The surface this nanobody covers is a largely hydrophobic patch of loops, strands and helices, edged with charged residues, on a BRCT domain-containing protein from Limosilactobacillus fermentum. Every structure here is a model, and every verdict on binding comes from a predicted score for the interface, not from an experiment.

Target sequence: MKRTGLQLLAFSNEIVLFTGTLTGYTRSEAQQLVLTAGGRVLNYCSSTVTLLVVGVIDKGLFEPPTTHKLTWALTHEIKLIGEAEFKQLIQNS

Starting nanobody: QVQLVESGGGLVQAGGSLRLSCAASGSTSNIFFMGWYRQAPGKQRELVAAILRGGGPSYADSVKGRFTLSRDNAKNTVYLQMNSLKPEDTAVYYCNVQTLGSYWGQGTQVTVSS

This is the structural model for those sequences.
């Protein structure tokens, strides 16, 4: 018989945006992991984003070409995690 | 899980200096982001300066060259050295620290008189 107990998956109720370069994942792999862990993903800034995952950034926080999502997230007080935190959430789910 | 204590605000004349501190305690081993925001009356809170794990400090254009962010990892404390203060720097300054959670200080008032 199928077990029917509900547990919160690592990204339940999260709408996740990515920026920067992840060292352990392609963007497609990271997005699929979010989906499998109960989350949703976007590819653009939106007020519905709940979490920004930040990979390696080769410019400062205020130098926009590669980091405009990060600057946007910080000015809209979106929660941020790095790749280590992302891996921790995926591994514990 | 993380408590923040801000200090160092006050009243200062234009051209003067202040040093803000934000001391983090509790579960501080995995801090990803430490930064300072400010909010003037009637305005939205804005990012002033911040540092990510593994990176150096970054600054908003309005404070670049005048403010310096530094951290003391042994004390889990960040400092914002504010020089050449202007009346438009008047605001409540808030420390934000992010781990798996996001934590805010209580705010400290900075008032710059002309």
């Amino acid at each position: 018989m199928k077990r029917t107990g509900l547990q919160l998956l690592a990204f339940s109720n999260e709408i996740v945006l990515f920026t920067g370069t992840l060292t352990g994942y392609t963007r497609s792999e990271a997005q699929q992991l979010v989906l499998t862990a109960g989350g949703r993903v976007l590819n653009y800034c939106s007020s519905t984003v709940t979490l920004l995952v930040v990979g390696v950034i080769d410019k400062g926080l205020f130098e926009p070409p590669t980091t405009h999502k990060l600057t946007w997230a910080l000015t809209h007080e979106i929660k941020l995690i790095g790749e280590a935190e992302f891996k921790q959430l995926i591994q514990n789910s | 899980q993380v408590q923040l204590v801000e200090s160092g605000g006050g009243l200062v004349q234009a051209g003067g200096s202040l040093r803000l501190s934000c001391a983090a305690s509790g579960s501080t081993s995995n801090i990803f982001f430490m930064g300072w925001y400010r909010q003037a009356p009637g305005k939205q809170r804005e990012l002033v300066a911040a540092i990510l794990r593994g990176g150096g400090p970054s600054y908003a254009d309005s404070v670049k060259g005048r403010f310096t962010l530094s951290r003391d990892n042994a004390k889990n404390t960040v400092y914002l050295q504010m020089n050449s203060l202007k009346p438009e720097d008047t605001a409540v300054y808030y420390c934000n620290v992010q781990t798996l959670g996001s934590y805010w200080g209580q705010g400290t008032q900075v008032t710059v008189s002309s």

Residues are numbered sequentially along each chain, not by an antibody scheme. Mutations are always in the binder, and each variant is compared with the parent sequence, the best design up to that point.

The first variant combines Phe32 to Leu in CDR1 with Leu100 to Phe in CDR3. Phe32 lies against target Val54, Leu80, Ile81 and Gly82, while Leu100 touches target Glu85 and Leu89 and hydrogen-bonds through its backbone to target Lys79. The pair scores far below the parent sequence. No reliable binding mode emerges, so the contacts offer no explanation.

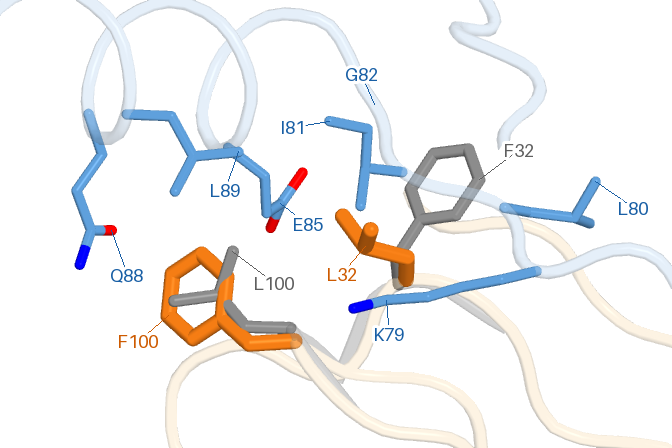
Phe32 to Leu and Leu100 to Phe, overlaid on the parent pose near target Leu80, Ile81 and Glu85, with old side chains gray, new ones orange and target residues blue. Only one of the repeated predictions is pictured each time, with dashes for its possible hydrogen bonds; the text follows the consensus of the predictions, so the two can differ.

Leu100 to Phe appears again, with Asn30 to Gly and Phe33 to Pro. Asn30 grazes target Glu85 and Gln88, and Phe33 rests on target Leu74 and Leu80. This set is predicted to be very damaging, and its placement is uncertain. Glycine and proline together may distort CDR1.

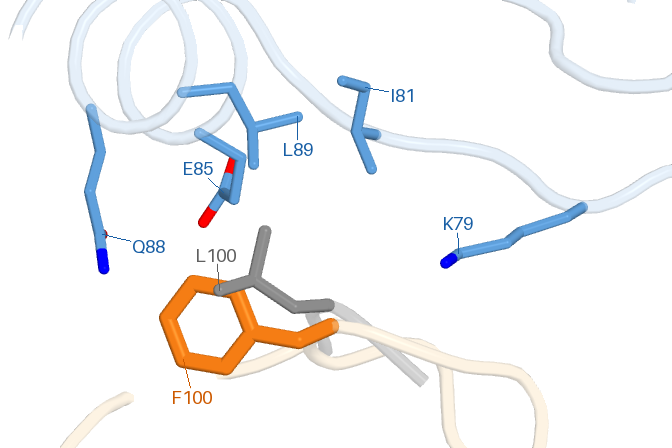
Leu100 to Phe, overlaid on the parent pose near target Ile81, Glu85 and Leu89.

Next, Leu100 to Phe is joined by Gln98 to Asn and Ser102 to Pro. Gln98 touches target Leu80 and hydrogen-bonds to its backbone; Ser102 has no lasting contact. The variant is far superior by the score and becomes the parent sequence. Asn98 bonds to the backbone of both target Ile78 and Leu80, and Pro102 meets target Glu77. Phe100 adds target Ile81 to its packing and pairs backbone to backbone with target Leu80, although Phe32 loses that residue. CDR3 probably fits the target strand more closely, but the credit belongs to the trio.

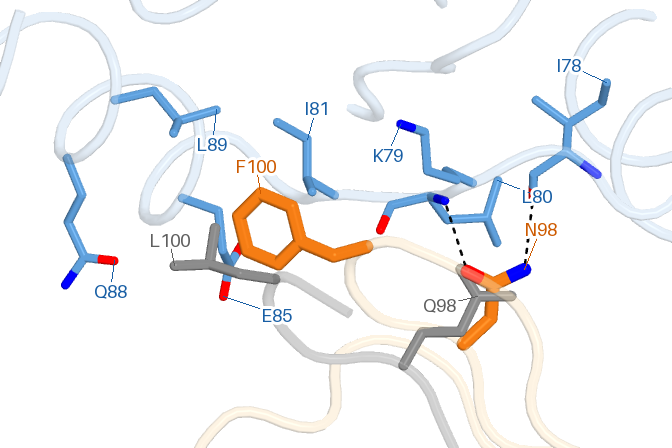
Leu100 to Phe and Gln98 to Asn beside target Ile78, Leu80, Ile81 and Leu89.

Phe32 to Leu is now paired with Ser58 to Asp in CDR2. Phe32 covers target Val54, Ile81 and Gly82, while Ser58 touches target Leu61 and Phe62 and bonds to the former's backbone. The result scores above the parent, and both mutations are kept. Leu32 recovers target Leu80, and Asp58 adds target Gly60 while preserving the hydrogen bond. Leucine may fit better beside the remodelled CDR3, though aspartate could also account for the gain.

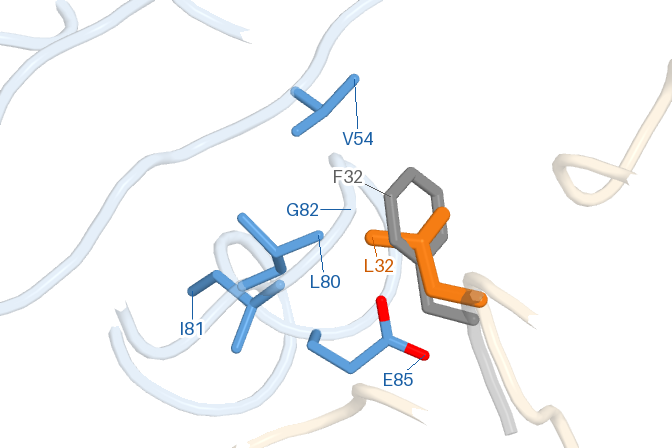
Phe32 to Leu among target Val54, Leu80, Ile81 and Gly82.

Leu32 to Val shortens that side chain, alongside Ile51 to Pro and Tyr59 to Trp, at positions that only brush target Leu61 and Phe62, respectively. The score falls far below the parent's, with no dependable pose. Valine may lack reach, or proline may disrupt the strand leading into CDR2.

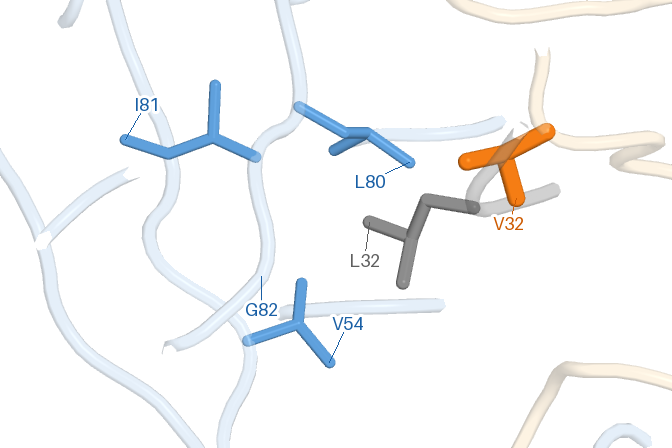
Leu32 to Val, overlaid on the parent pose near target Val54 and Leu80.

Arg53 forms a salt bridge with target Glu85, and Gly101 lies lightly against target Lys79 and Leu80. Arg53 to Lys with Gly101 to Val is predicted to be severely damaging, and the model cannot settle on a complex. Lysine keeps the charge but may miss arginine's geometry, while valine could strain the CDR3 turn.

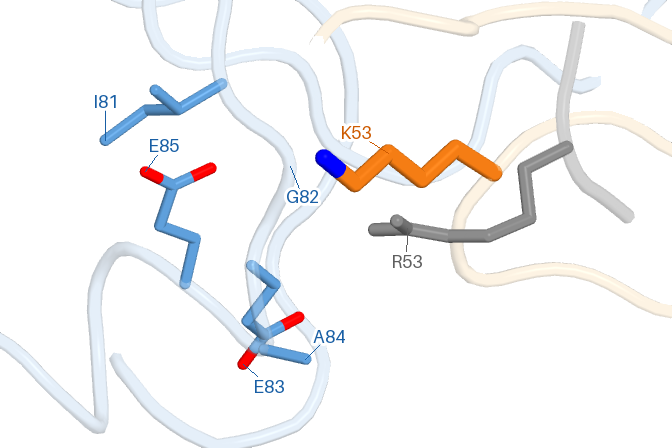
Arg53 to Lys near target Ala84 and Glu85.

Another variant carries Asp58 to Glu, Gly101 to Arg and Pro102 to Ser. These alter the contacts with target Gly60 to Phe62, Lys79 and Leu80, and Glu77, in that order. It is far inferior by the score and has no trustworthy pose. Both replacements of Gly101 have now accompanied large losses, hinting at a need for glycine, though neither comes alone.

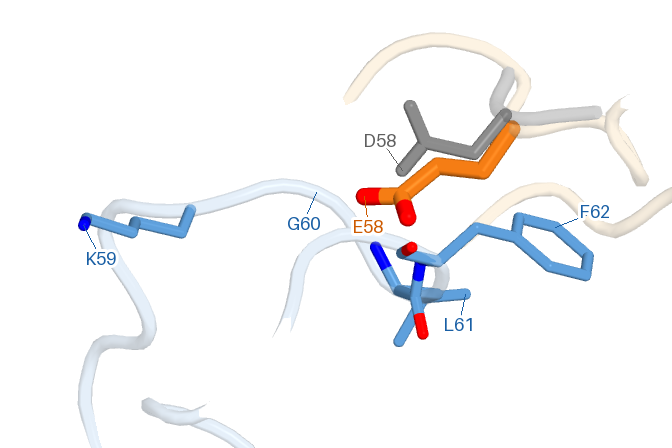
Asp58 to Glu, overlaid on the parent pose beside target Gly60, Leu61 and Phe62.

Leu32 to Phe and Pro102 to Ser restore starting residues opposite target Leu80 and Glu77, together with Thr99 to Asp, where threonine touches target Glu85. This variant scores far lower, and its docking is unresolved. Repulsion between aspartate and glutamate is one plausible cause.

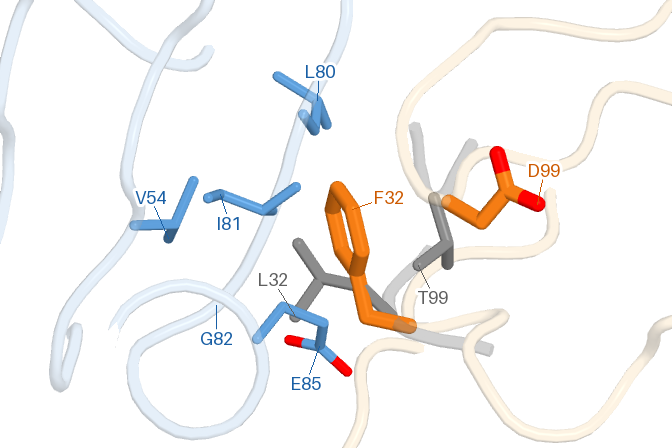
Leu32 to Phe and Thr99 to Asp, overlaid on the parent pose near target Leu80 and Glu85.

Asp58 to Ser, Asn98 to Gln and Pro102 to Gln change the residues that meet target Gly60 to Phe62, the Ile78 and Leu80 backbone, and Glu77. The predicted damage is large, with no convincing arrangement of the chains. The longer amide at 98 and the loss of proline's rigidity may unsettle CDR3.

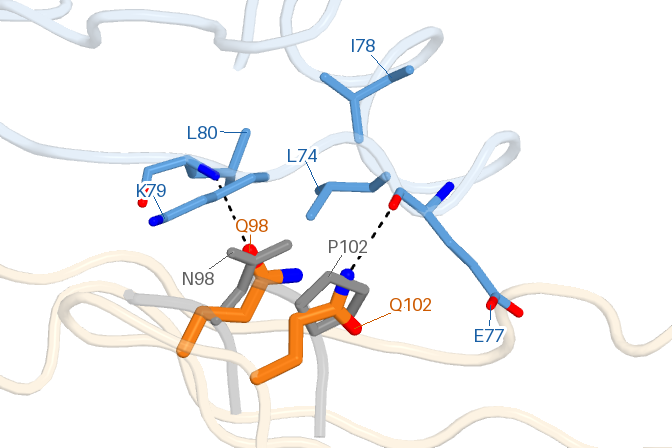
Asn98 to Gln and Pro102 to Gln near target Glu77, Ile78 and Leu80.

Leu32 to Phe returns with Thr99 to Ser, at the sites facing target Leu80 and Glu85. The pair is markedly inferior by the score. Phe32 misses target Leu80, and Ser99 makes no stable contact. Binder Phe100 also loses its backbone pairing, and binder Leu52 leaves target Ile57. Small packing changes seem to spread to neighbouring loops.

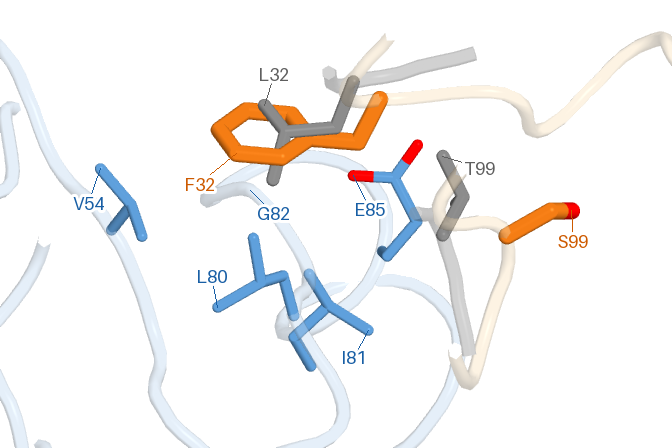
Leu32 to Phe and Thr99 to Ser near target Val54, Leu80 and Glu85.

Leu32 to Tyr accompanies Leu52 to Thr, putting hydroxyl groups where leucines contact the target Leu80 patch and target Ile57. The variant scores far below the parent and cannot be placed with confidence. Polar groups probably suit these greasy surfaces poorly.

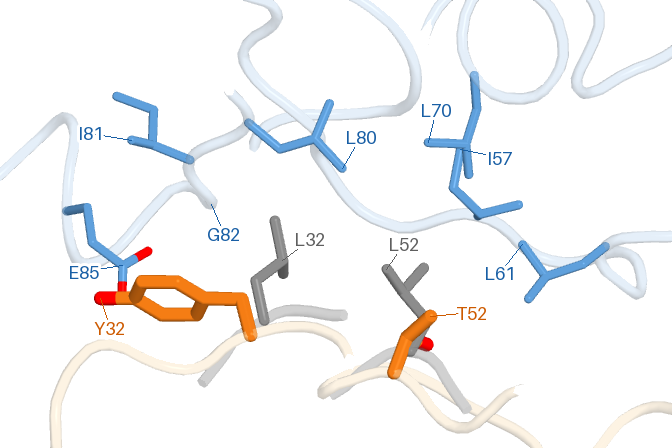
Leu32 to Tyr and Leu52 to Thr, overlaid on the parent pose near target Ile57, Leu61 and Leu80.

Asn30 to Thr changes a residue that just reaches target Glu85, while Phe100 to Leu removes the ring lying on target Ile81, Glu85 and Leu89. Together they are predicted to be strongly damaging. Thr30 remains peripheral. Leu100 keeps the backbone bond but loses the packing, and binder Thr99 comes away from target Glu85, making the missing ring the likelier cause.

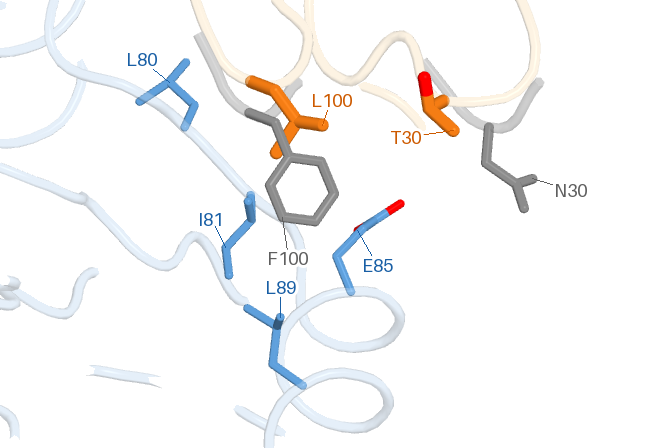
Phe100 to Leu and Asn30 to Thr near target Ile81, Glu85 and Leu89.

Met34 to Arg and Ala50 to Gly involve one residue with no persistent target contact and one that skims target Leu61. The pair is predicted to be advantageous and joins the parent sequence. Neither new residue gains a contact, but binder Leu52 now reaches target Leu70. Removing the methyl at 50 may let CDR2 settle closer; the contacts do not reveal a role for Arg34.

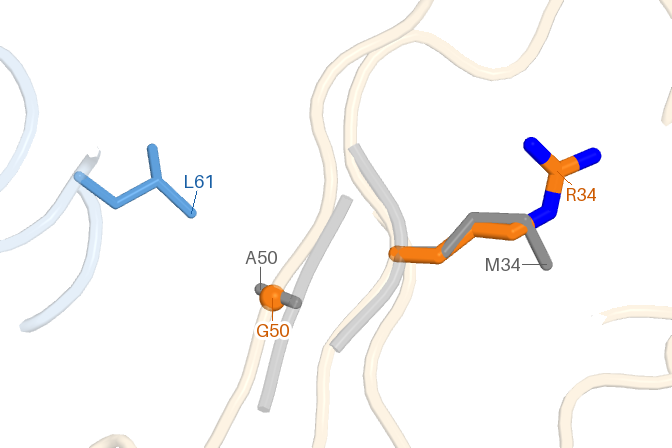
Ala50 to Gly and Met34 to Arg, with target Leu61.

Gly50 to Ala puts that methyl back near target Leu61, while Pro102 to Lys changes the residue on target Glu77. This scores far below the new parent. Lys102 touches the glutamate without a salt bridge. Although binder Asn30 gains target Glu85, Leu52 loses target Leu61 and Leu70, and Asn98 loses its bond to target Ile78. Each mutation may loosen its own loop.

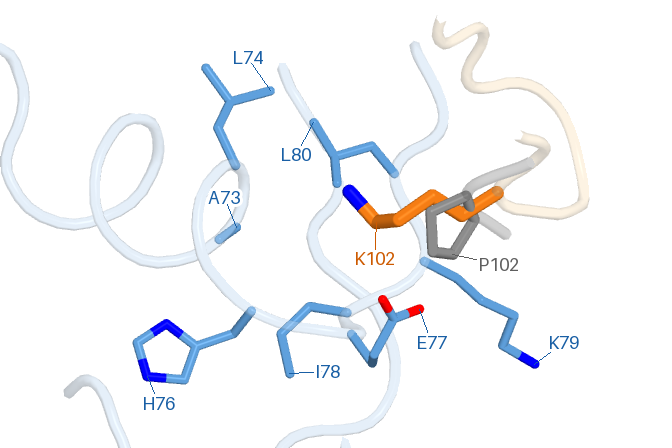
Pro102 to Lys near target Leu74, Glu77 and Ile78.

Leu32 to Lys, Gly50 to Ile and Phe100 to Leu affect the contacts around target Leu80, Leu61 and Leu89, respectively. The variant is greatly inferior by the score, with no credible pose. A charge on a hydrophobic patch, crowding at 50 and the lost ring could all contribute.

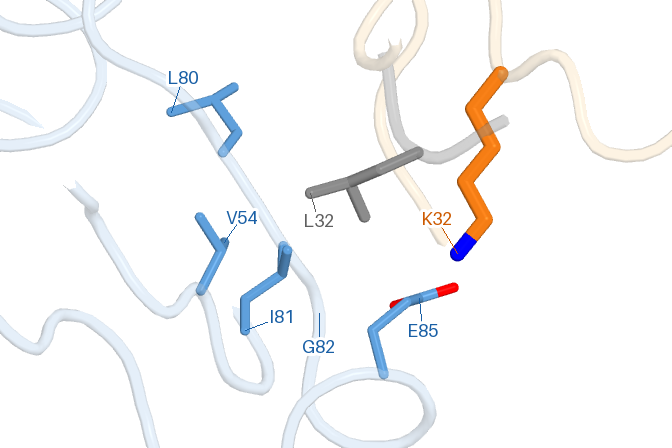
Leu32 to Lys, overlaid on the parent pose near target Val54, Leu80 and Ile81.

Phe33 now rests on target Leu74, and Leu52 on target Ile57, Leu61 and Leu70. Phe33 to Met with Leu52 to Tyr is predicted to be highly damaging, leaving the binding mode uncertain. Tyrosine may be too bulky and polar for that aliphatic cluster.

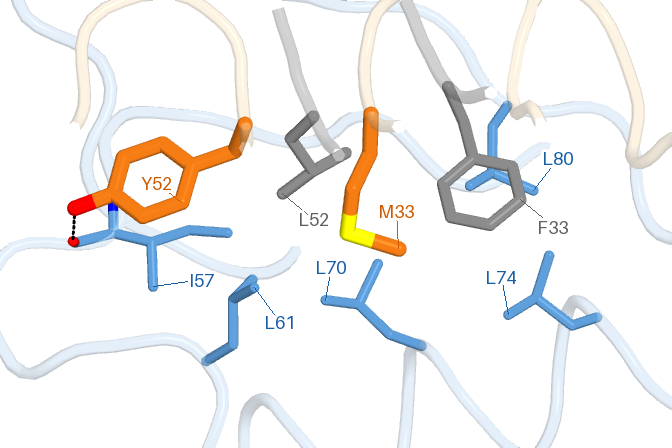
Leu52 to Tyr and Phe33 to Met near target Ile57, Leu61, Leu70 and Leu74.

Leu32 to Ile, Phe33 to Val and Asp58 to His alter the contacts with the target Leu80 patch, Leu74 and the Gly60 to Phe62 loop. The score drops steeply, and the binder shifts position. Ile32 retains only target Leu80 and Ile81, Val33 touches target Leu74 and Leu80, and His58 merely brushes target Thr71. Binder Leu47 and Ala60 both leave target Phe62. New contacts elsewhere apparently cannot make up for releasing this loop.

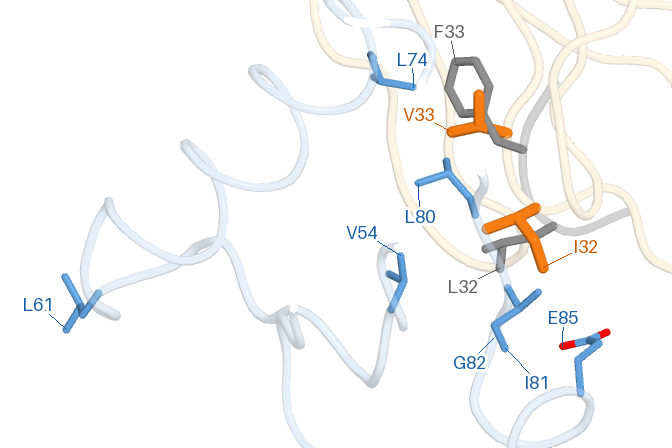
Leu32 to Ile and Phe33 to Val near target Val54, Leu74 and Leu80.

Asn30 to Asp, on the fringe of target Glu85, comes with Phe33 to Met over target Leu74. This variant also scores far below the parent. Met33 keeps that contact and adds target Leu61, but Asp30 brings a negative charge close to the glutamate. Repulsion is a likely cost, and losing the ring may be another.

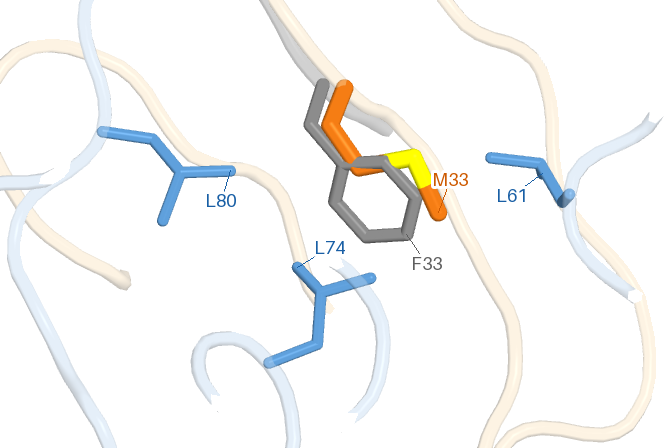
Phe33 to Met among target Leu61, Leu74 and Leu80.

Phe33 to Ile and Phe100 to Leu replace the rings on target Leu74 and on target Ile81, Glu85 and Leu89. The combination is far inferior by the score. Ile33 touches target Leu61 and Leu74, while Leu100 keeps only its backbone bond. Binder Tyr37 loses its hydrogen bond to target Leu74, Leu32 leaves target Gly82, and Leu52 leaves target Leu61. The rings seem to help seat their neighbours.

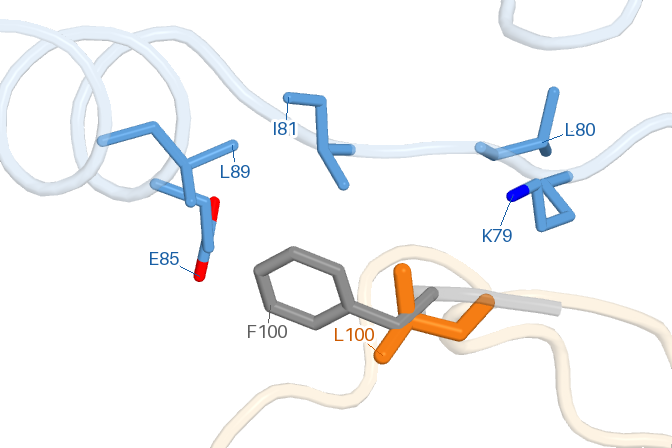
Phe100 to Leu near target Ile81, Glu85 and Leu89.

The best design overall carries Phe32 to Leu, Met34 to Arg, Ala50 to Gly, Ser58 to Asp, Gln98 to Asn, Leu100 to Phe and Ser102 to Pro. It scores far above the starting nanobody, and its interface is modelled with confidence.

Final sequence: QVQLVESGGGLVQAGGSLRLSCAASGSTSNILFRGWYRQAPGKQRELVAGILRGGGPDYADSVKGRFTLSRDNAKNTVYLQMNSLKPEDTAVYYCNVNTFGPYWGQGTQVTVSS

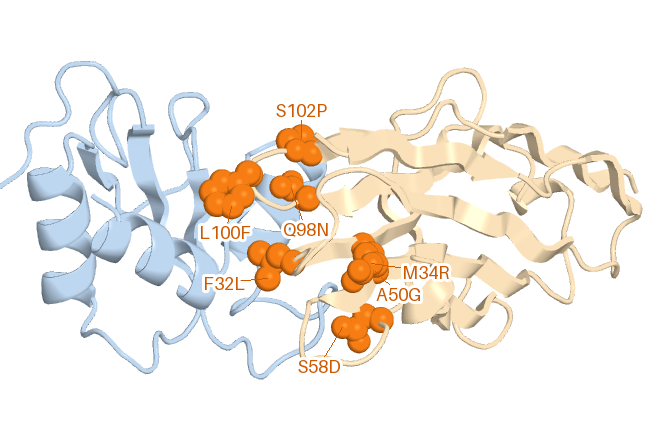
The final complex, with the target pale blue, the binder pale orange and side chains that differ from the start as orange spheres.

The predictions favor a binder that meets the target's Leu80 strand with both hydrogen bonds and hydrophobic packing. That means a short amide at 98, leucine at 32, and phenylalanine at 100 over target Ile81 and Leu89, supported by Thr99, Gly101 and Pro102. They also favor phenylalanine at 33 on target Leu74, and leucine at 52 among target Ile57, Leu61 and Leu70, with glycine nearby at 50. A short polar residue at 58, aspartate in the best design, holds the target Leu61 backbone, while binder Leu47 and Ala60 cover target Phe62. At the rim, binder Arg53 pairs with target Glu85, Arg45 and Trp104 engage target Glu77, and Tyr37 bonds to the target Leu74 backbone.

The same predictions argue against acids near target Glu85, polar or bulky replacements for Leu32 and Leu52, added bulk at 50 or 101, and loss of either phenylalanine or of Pro102. Because every variant changes several residues, these preferences are inferred from combinations and none is established alone.